Recognition of a DUF424 protein by a nanobody

The target is a DUF424 domain-containing protein. Its binding site is built mainly from strands, with adjoining loops and a short stretch of helix.

Target sequence: MFSYNLFEQGSDRMLAVCDDDIIGKSFGTGDIEITVSEFYAGKKTGEKEILDIARRSTIINAVGNRIVNLLIKNGLVESSSVLDIGGVKHAQVVST

Starting nanobody sequence: EVQLVESGGGLVQAGGSLRLSCVASGITSLDGEQAWYRQPPGNERDWVATIVGKFTIYADSVKGRFTVSRDNAKNTLYLQMNSLEPEDTATYYCWDDEHAIWGQGTLVTVSS

Backbone model:
Amino acid sequence: MFSYNLFEQGSDRMLAVCDDDIIGKSFGTGDIEITVSEFYAGKKTGEKEILDIARRSTIINAVGNRIVNLLIKNGLVESSSVLDIGGVKHAQVVST
Amino acid sequence: EVQLVESGGGLVQAGGSLRLSCVASGITSLDGEQAWYRQPPGNERDWVATIVGKFTIYADSVKGRFTVSRDNAKNTLYLQMNSLEPEDTATYYCWDDEHAIWGQGTLVTVSS
């Protein structure tokens, strides 16, 4: 299961998505850290629906090993753009 | 080396305003996504606002009162905070998504 928020402004749609089991956790140390905040905490969904949402989004911000690997597998995230922060994968995609 | 340095925090009375700045160094421009977070005393960091290009979004608790903006010529992210309330008291941090890096924070105290 995944947790997500969808933000819309004009023609842009931003998907903030995480693995549902990491909400409220922080990963990393010192200055290099990510917090899985309320930015990601929203509606829950499965793989098929989250892929449909991601394909329609112009901005994707994903945190979690399961969601990031899923997005890579489906060609929505390039593996070269993925950060590993304290053992958790994070990826951002922004359309120009 | 990439660094983010926040400034502009201080003591302000309820109903007042402050403008926070976050200056980036060690990179040529702020690209992609940046955000403001805040950490109330004894609590976790809470999301405040995010900016990606012209796209801006806010946590419900600050919507209509806070404005995030960016000046790329100065490599600076801003947070304009209006109608401040005591519950806005926190250390405010800027965050750069591309480098997953935080600043050291600037303390905002809102007195009643």

Numbering runs sequentially along each chain, without an antibody scheme. All structures and outcomes are computed, and none is measured.

At the start, the binder's CDR2 loop covers target F7, M14 and I59. CDR3 pairs with the backbone of target E33 and reaches target N61 and H90, while the framework meets target S37 to F39. Each step edits the baseline, the best design so far, and only improvements carry forward.

1. Predicted affinity after H99V/A100Y/I101Y, in CDR3, stands below that of the baseline. Binder Y100 keeps alanine's contacts with target E33 and I85 and adds I32, L83 and a hydrogen bond to H90. Binder Y101 still meets target D31, while binder V99 has no lasting partner. Elsewhere, binder Y37 loses target S37 and binder W95 loses target I34, so the added bulk may unsettle nearby packing.

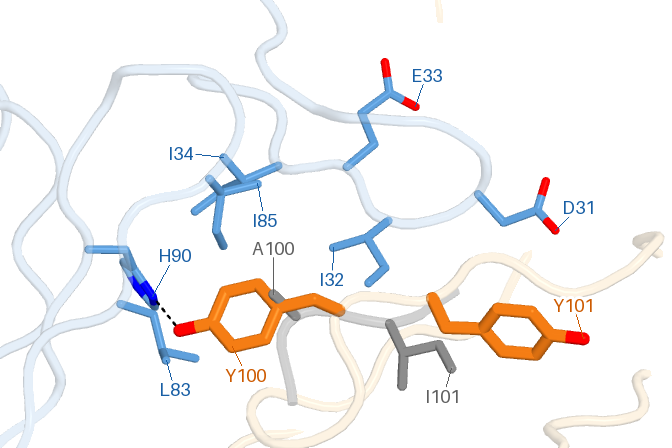
A100Y and I101Y near target D31, I85 and H90, with old side chains gray, new ones orange and target residues blue. Only one of the repeated predictions is pictured each time, with dashes for its possible hydrogen bonds; the text counts only contacts that most of the models share.

2. With F55L, in CDR2, the baseline is expected to be outperformed. Phenylalanine spreads across target F7, E8, Q9, D12, M14 and I59, whereas leucine touches only Q9 and M14. The smaller hydrophobic side chain may sit more comfortably against these strands. F55L enters the baseline.

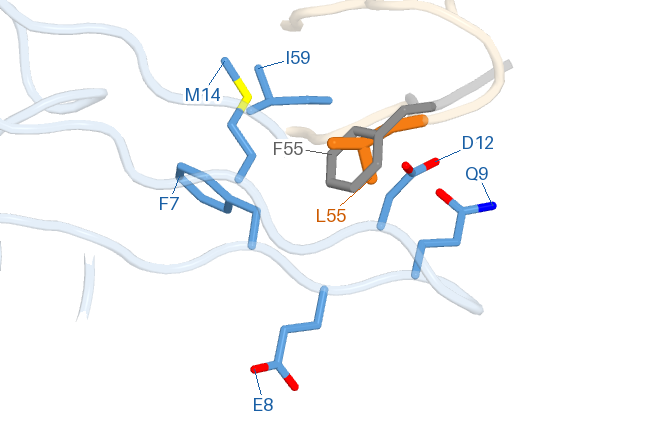
F55L beside target F7, Q9, D12 and M14.

3. After G32N/D97Y/A100M, spanning CDR1 and CDR3, the binder is predicted to hold the target far more loosely than the baseline does. The complex cannot be modelled reliably, leaving the new contacts unknown. Removing the binder D97 carboxylate, which hydrogen-bonds to target N61 and H90, is one possible cause.

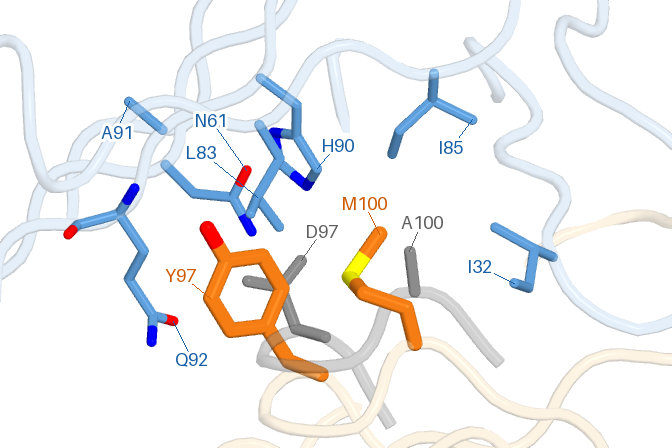
D97Y and A100M with target N61, I85, H90 and Q92.

4. Computed affinity after L55I falls below the baseline's. Isoleucine trades target Q9 and M14 for D12, and binder W47 loses target F7. Branching next to the backbone may steer the side chain away from methionine toward a less suitable, charged neighbour.

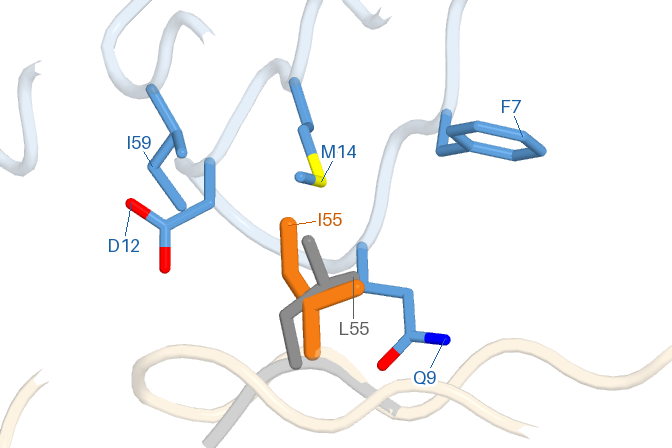
L55I beside target Q9, D12 and M14.

5. If G53R is made in CDR2, the resulting design is predicted to outperform the baseline. Glycine has no stable contact, but arginine forms a salt bridge with target D12 and a hydrogen bond to the backbone of target S95, plausibly tying the binder to both loops. Binder E33 also gains target M14 and the binder K54 backbone bonds to target Q9, although binder W47 loses target F7. G53R is kept.

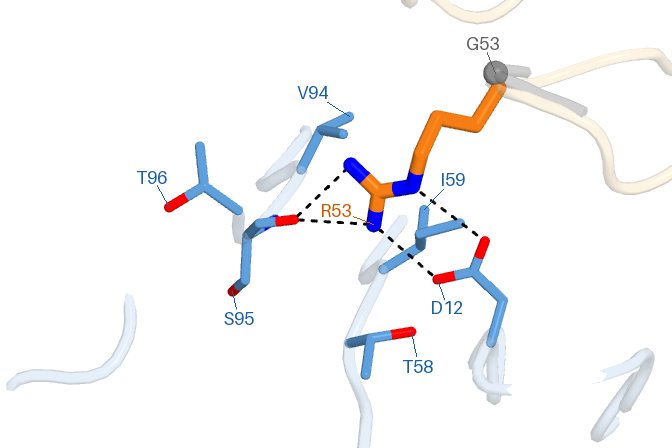
G53R among target D12, I59 and S95.

6. After L55I, now alongside binder R53, the modelled hold on the target is looser than the baseline's. Leucine here rests on target F7 and M14, while isoleucine again meets only D12. Binder E33 also loses target M14. The repeat suggests that shape matters here, since the two side chains are equal in size.

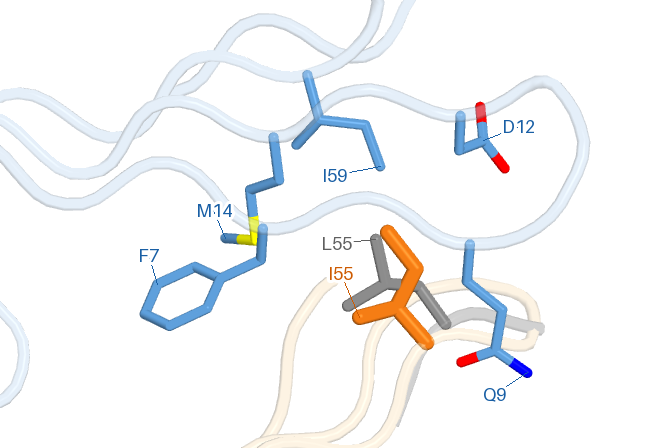
L55I near target F7, D12 and M14.

7. Predicted affinity after A100V, in CDR3, stands level with that of the baseline. Valine still lies against target I85 but lacks alanine's backbone hydrogen bond to target E33. A little more hydrophobic surface may offset that loss. Alanine stays.

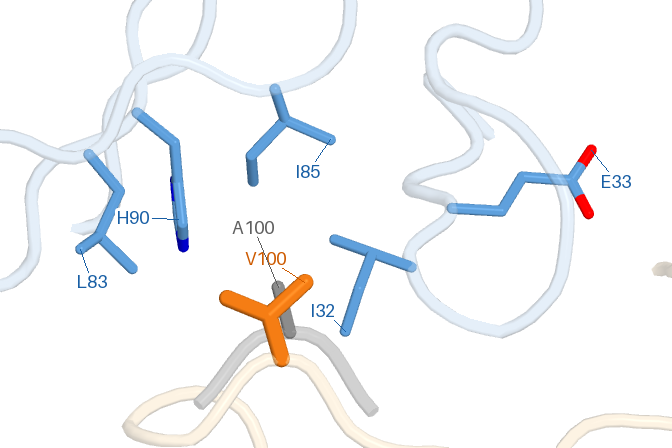
A100V beside target E33, L83 and I85.

8. If the reversion L55F goes ahead, the baseline is expected to remain the better binder. The ring regains its broad footprint, adding target E8, Q9, D12 and I59 to F7 and M14, but hydrogen bonds from binder K54 to target Q9 and from binder D97 to target Q92 disappear. Accommodating the ring may compromise polar contacts elsewhere.

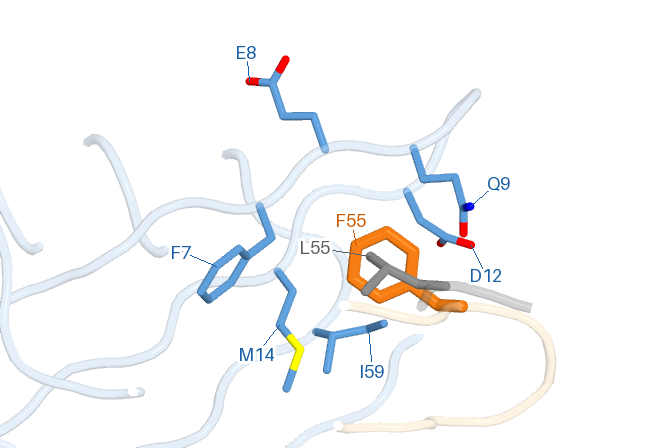
L55F with target F7, E8, Q9, D12, M14 and I59.

9. After T50V/V52M/R53N, all in CDR2, the predicted grip is much looser than the baseline's. Binder V50 keeps target F39, and binder M52 extends from target M14 and I59 to Q92 and V94. Binder N53, shorter than arginine and uncharged, loses both target D12 and S95, and the bond from binder K54 to target Q9 goes too. Losing these anchors is a likely cause, though the edits are not tested separately.

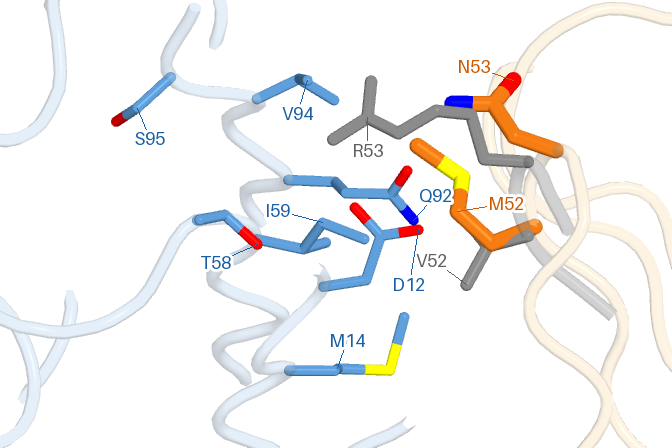
V52M and R53N among target D12, M14, I59, V94 and S95.

10. Computed affinity after A100I is about equal to the baseline's. Isoleucine reaches target I32 and L83 as well as I85, but gives up the backbone bond to target E33. As with valine, hydrophobic packing seems to repay the lost bond and no more, and the edit is not retained.

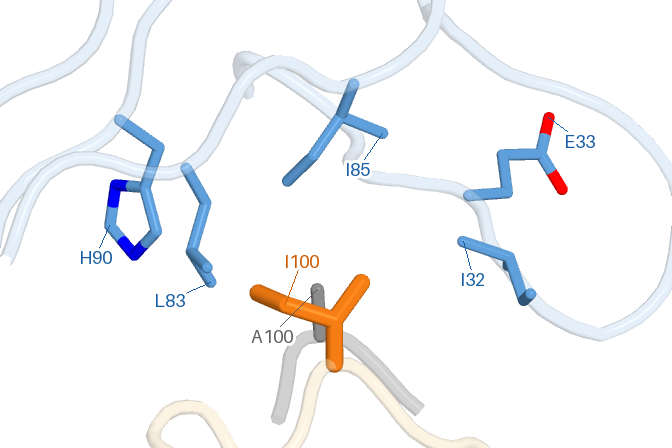
A100I near target I32, E33, L83 and I85.

11. With D97E, in CDR3, the baseline is predicted to be the stronger binder. Aspartate hydrogen-bonds to target N61, H90 and Q92. Glutamate keeps the first two bonds but merely rests against Q92, which now bonds to binder E33. The charge is unchanged, so the extra methylene probably fits this polar cluster less well, despite a new salt bridge from binder R45 to target E33.

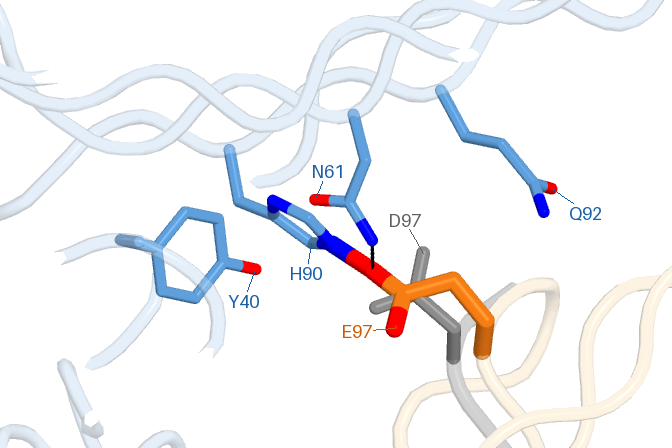
D97E with target Y40, N61, H90 and Q92.

12. After V52Y, in CDR2, the binder is expected to hold on more loosely than the baseline does. Valine sits on target M14 and I59, while tyrosine keeps I59 and exchanges M14 for V94. Bonds from binder R53 to target S95 and from binder D97 to target Q92 are lost, suggesting that the ring is too large for this space.

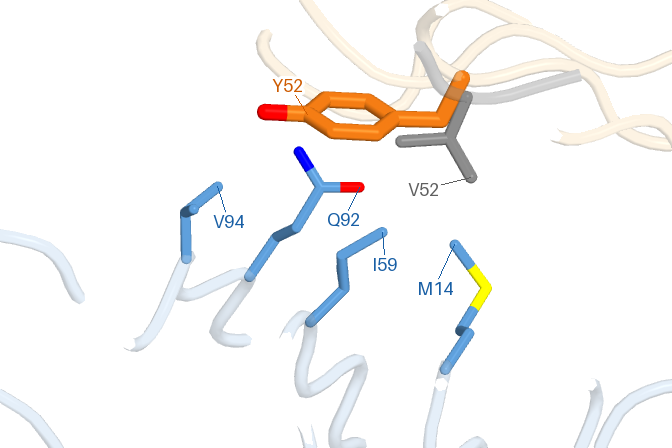
V52Y beside target M14, I59, Q92 and V94.

13. Predicted affinity after E98V/A100D/I101L, in CDR3, stands far below that of the baseline. Binder D100 meets target L83 instead of E33 and I85, binder L101 leaves target D31, and binder position 98 remains marginal. Binder Y37 also loses its bond to target S37. A carboxylate against a hydrophobic patch is plausibly costly, but its share of the decline is unknown.

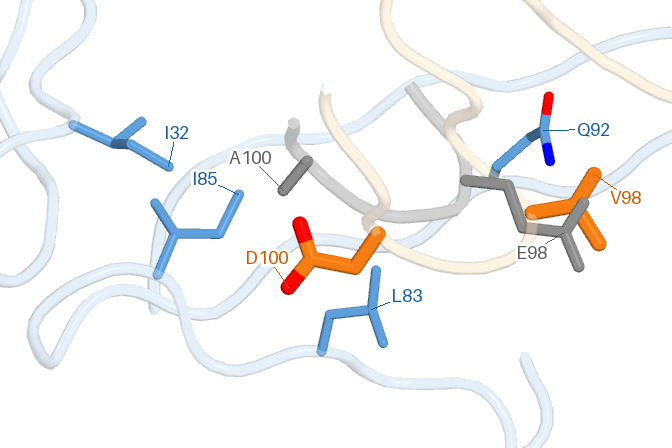
A100D and E98V near target I32, L83, I85 and Q92.

14. If K54R/D97G/E98S goes ahead, the baseline is expected to be by far the better binder. Binder R54 preserves the backbone bond to target Q9, and binder S98, like glutamate, only grazes target L83 and Q92. Binder G97 has no side chain to bond with target N61, H90 and Q92, making it the likeliest source of the loss.

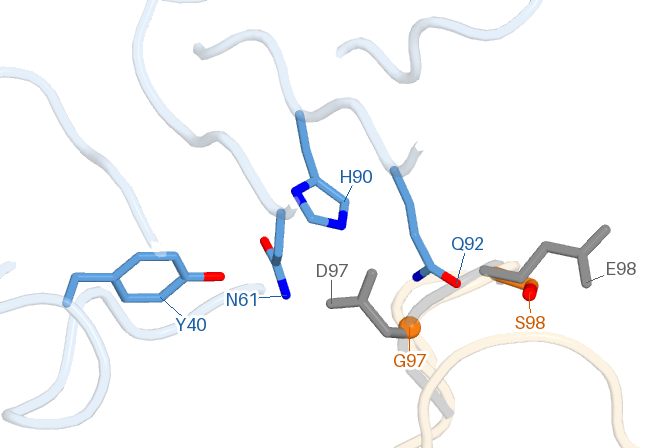
D97G and E98S with target Y40, N61, H90 and Q92.

15. After I57P/W95T/H99M, across CDR2 and CDR3, the binder is predicted to hold the target more tightly than the baseline does. Binder P57 meets target F7 as isoleucine does, binder T95 gives up tryptophan's packing with target E33 and I34, and binder M99 only brushes target I32 and L83.

These local contacts do not explain the gain, which may be indirect. Binder E33 bonds to target Q92, binder R45 forms a salt bridge with target E33, and binder W47 recovers target F7. All three edits enter the baseline.

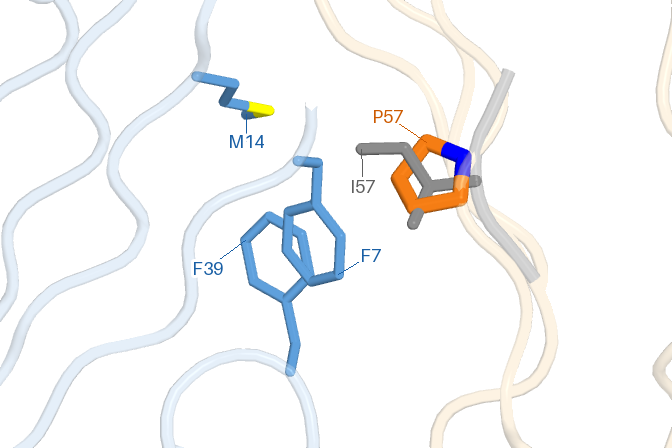
I57P beside target F7, M14 and F39.

16. Modelled affinity after the reversion T95W stands level with the baseline's. Tryptophan again covers target E33 and I34, while binder R45 loses its salt bridge to target E33. The two arrangements seem interchangeable, which points to binder P57, M99 or both as the source of the preceding gain. Threonine stays.

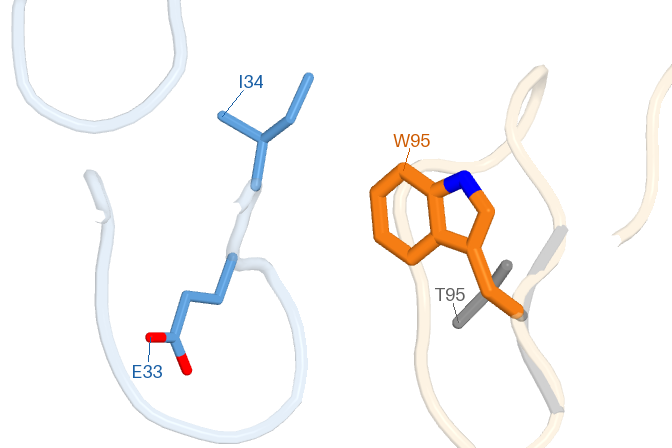
T95W next to target E33 and I34.

17. With A100K, the baseline is expected to bind better than the variant. Lysine stretches over target I32, L83, I85 and H90 and hydrogen-bonds to H90 and Q92. Alanine's backbone bond to target E33 disappears, as does that from binder T56 to target Q9. A long, charged side chain on this largely hydrophobic patch may cost more than its contacts return.

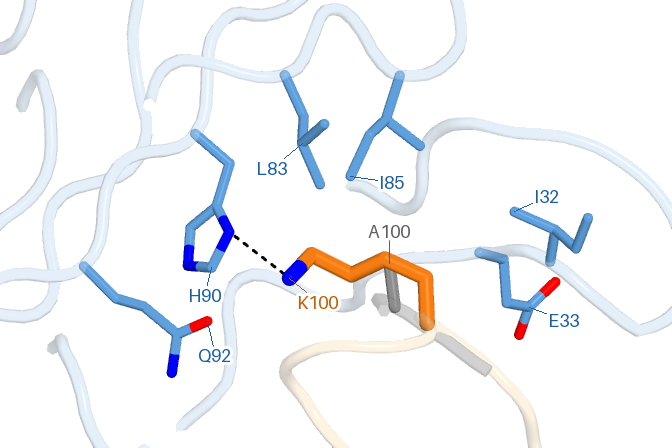
A100K among target I32, L83, I85, H90 and Q92.

18. After G32S, in CDR1, the predicted hold is about as tight as the baseline's. Neither glycine nor serine engages the target consistently. Binder D31 gains target V94 while binder T56 loses its bond to target Q9, changes that may cancel. Glycine stays.

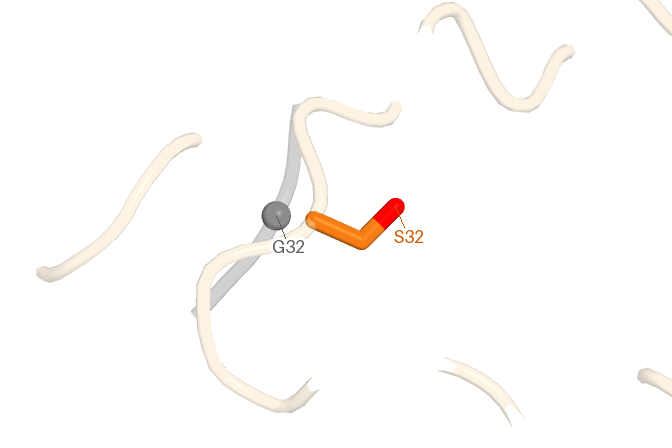
G32S, with no target residue close enough to be drawn.

The best design overall comes from step 15 and carries G53R/F55L/I57P/W95T/H99M. It is predicted to bind far better than the starting nanobody, and its interface is modelled with confidence.

Final nanobody sequence: EVQLVESGGGLVQAGGSLRLSCVASGITSLDGEQAWYRQPPGNERDWVATIVRKLTPYADSVKGRFTVSRDNAKNTLYLQMNSLEPEDTATYYCTDDEMAIWGQGTLVTVSS

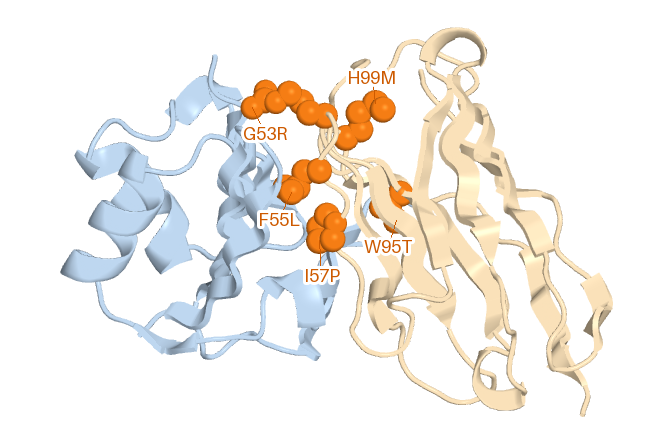
The whole final complex, with the target pale blue, the binder pale orange and side chains that differ from the start as orange spheres.

The predictions favor polar anchors with modestly sized hydrophobic residues between them. The anchors are arginine at binder position 53, facing target D12 and S95, and aspartate at binder position 97, facing target N61, H90 and Q92. Binder V52, L55 and P57 cover the patch formed by target F7, M14 and I59. Alanine suffices at binder position 100, against target I85, with valine and isoleucine tolerated. Binder E33, Y37, R45, W47, T56 and W102 add further contacts, though no edit tests them.

The predictions disfavor tyrosine at binder position 52, phenylalanine or isoleucine at 55, glutamate at 97 and lysine at 100, along with every tested combination that removes either anchor. On this surface, a side chain that touches more of the target often does no better than a smaller one that leaves the surrounding hydrogen bonds intact.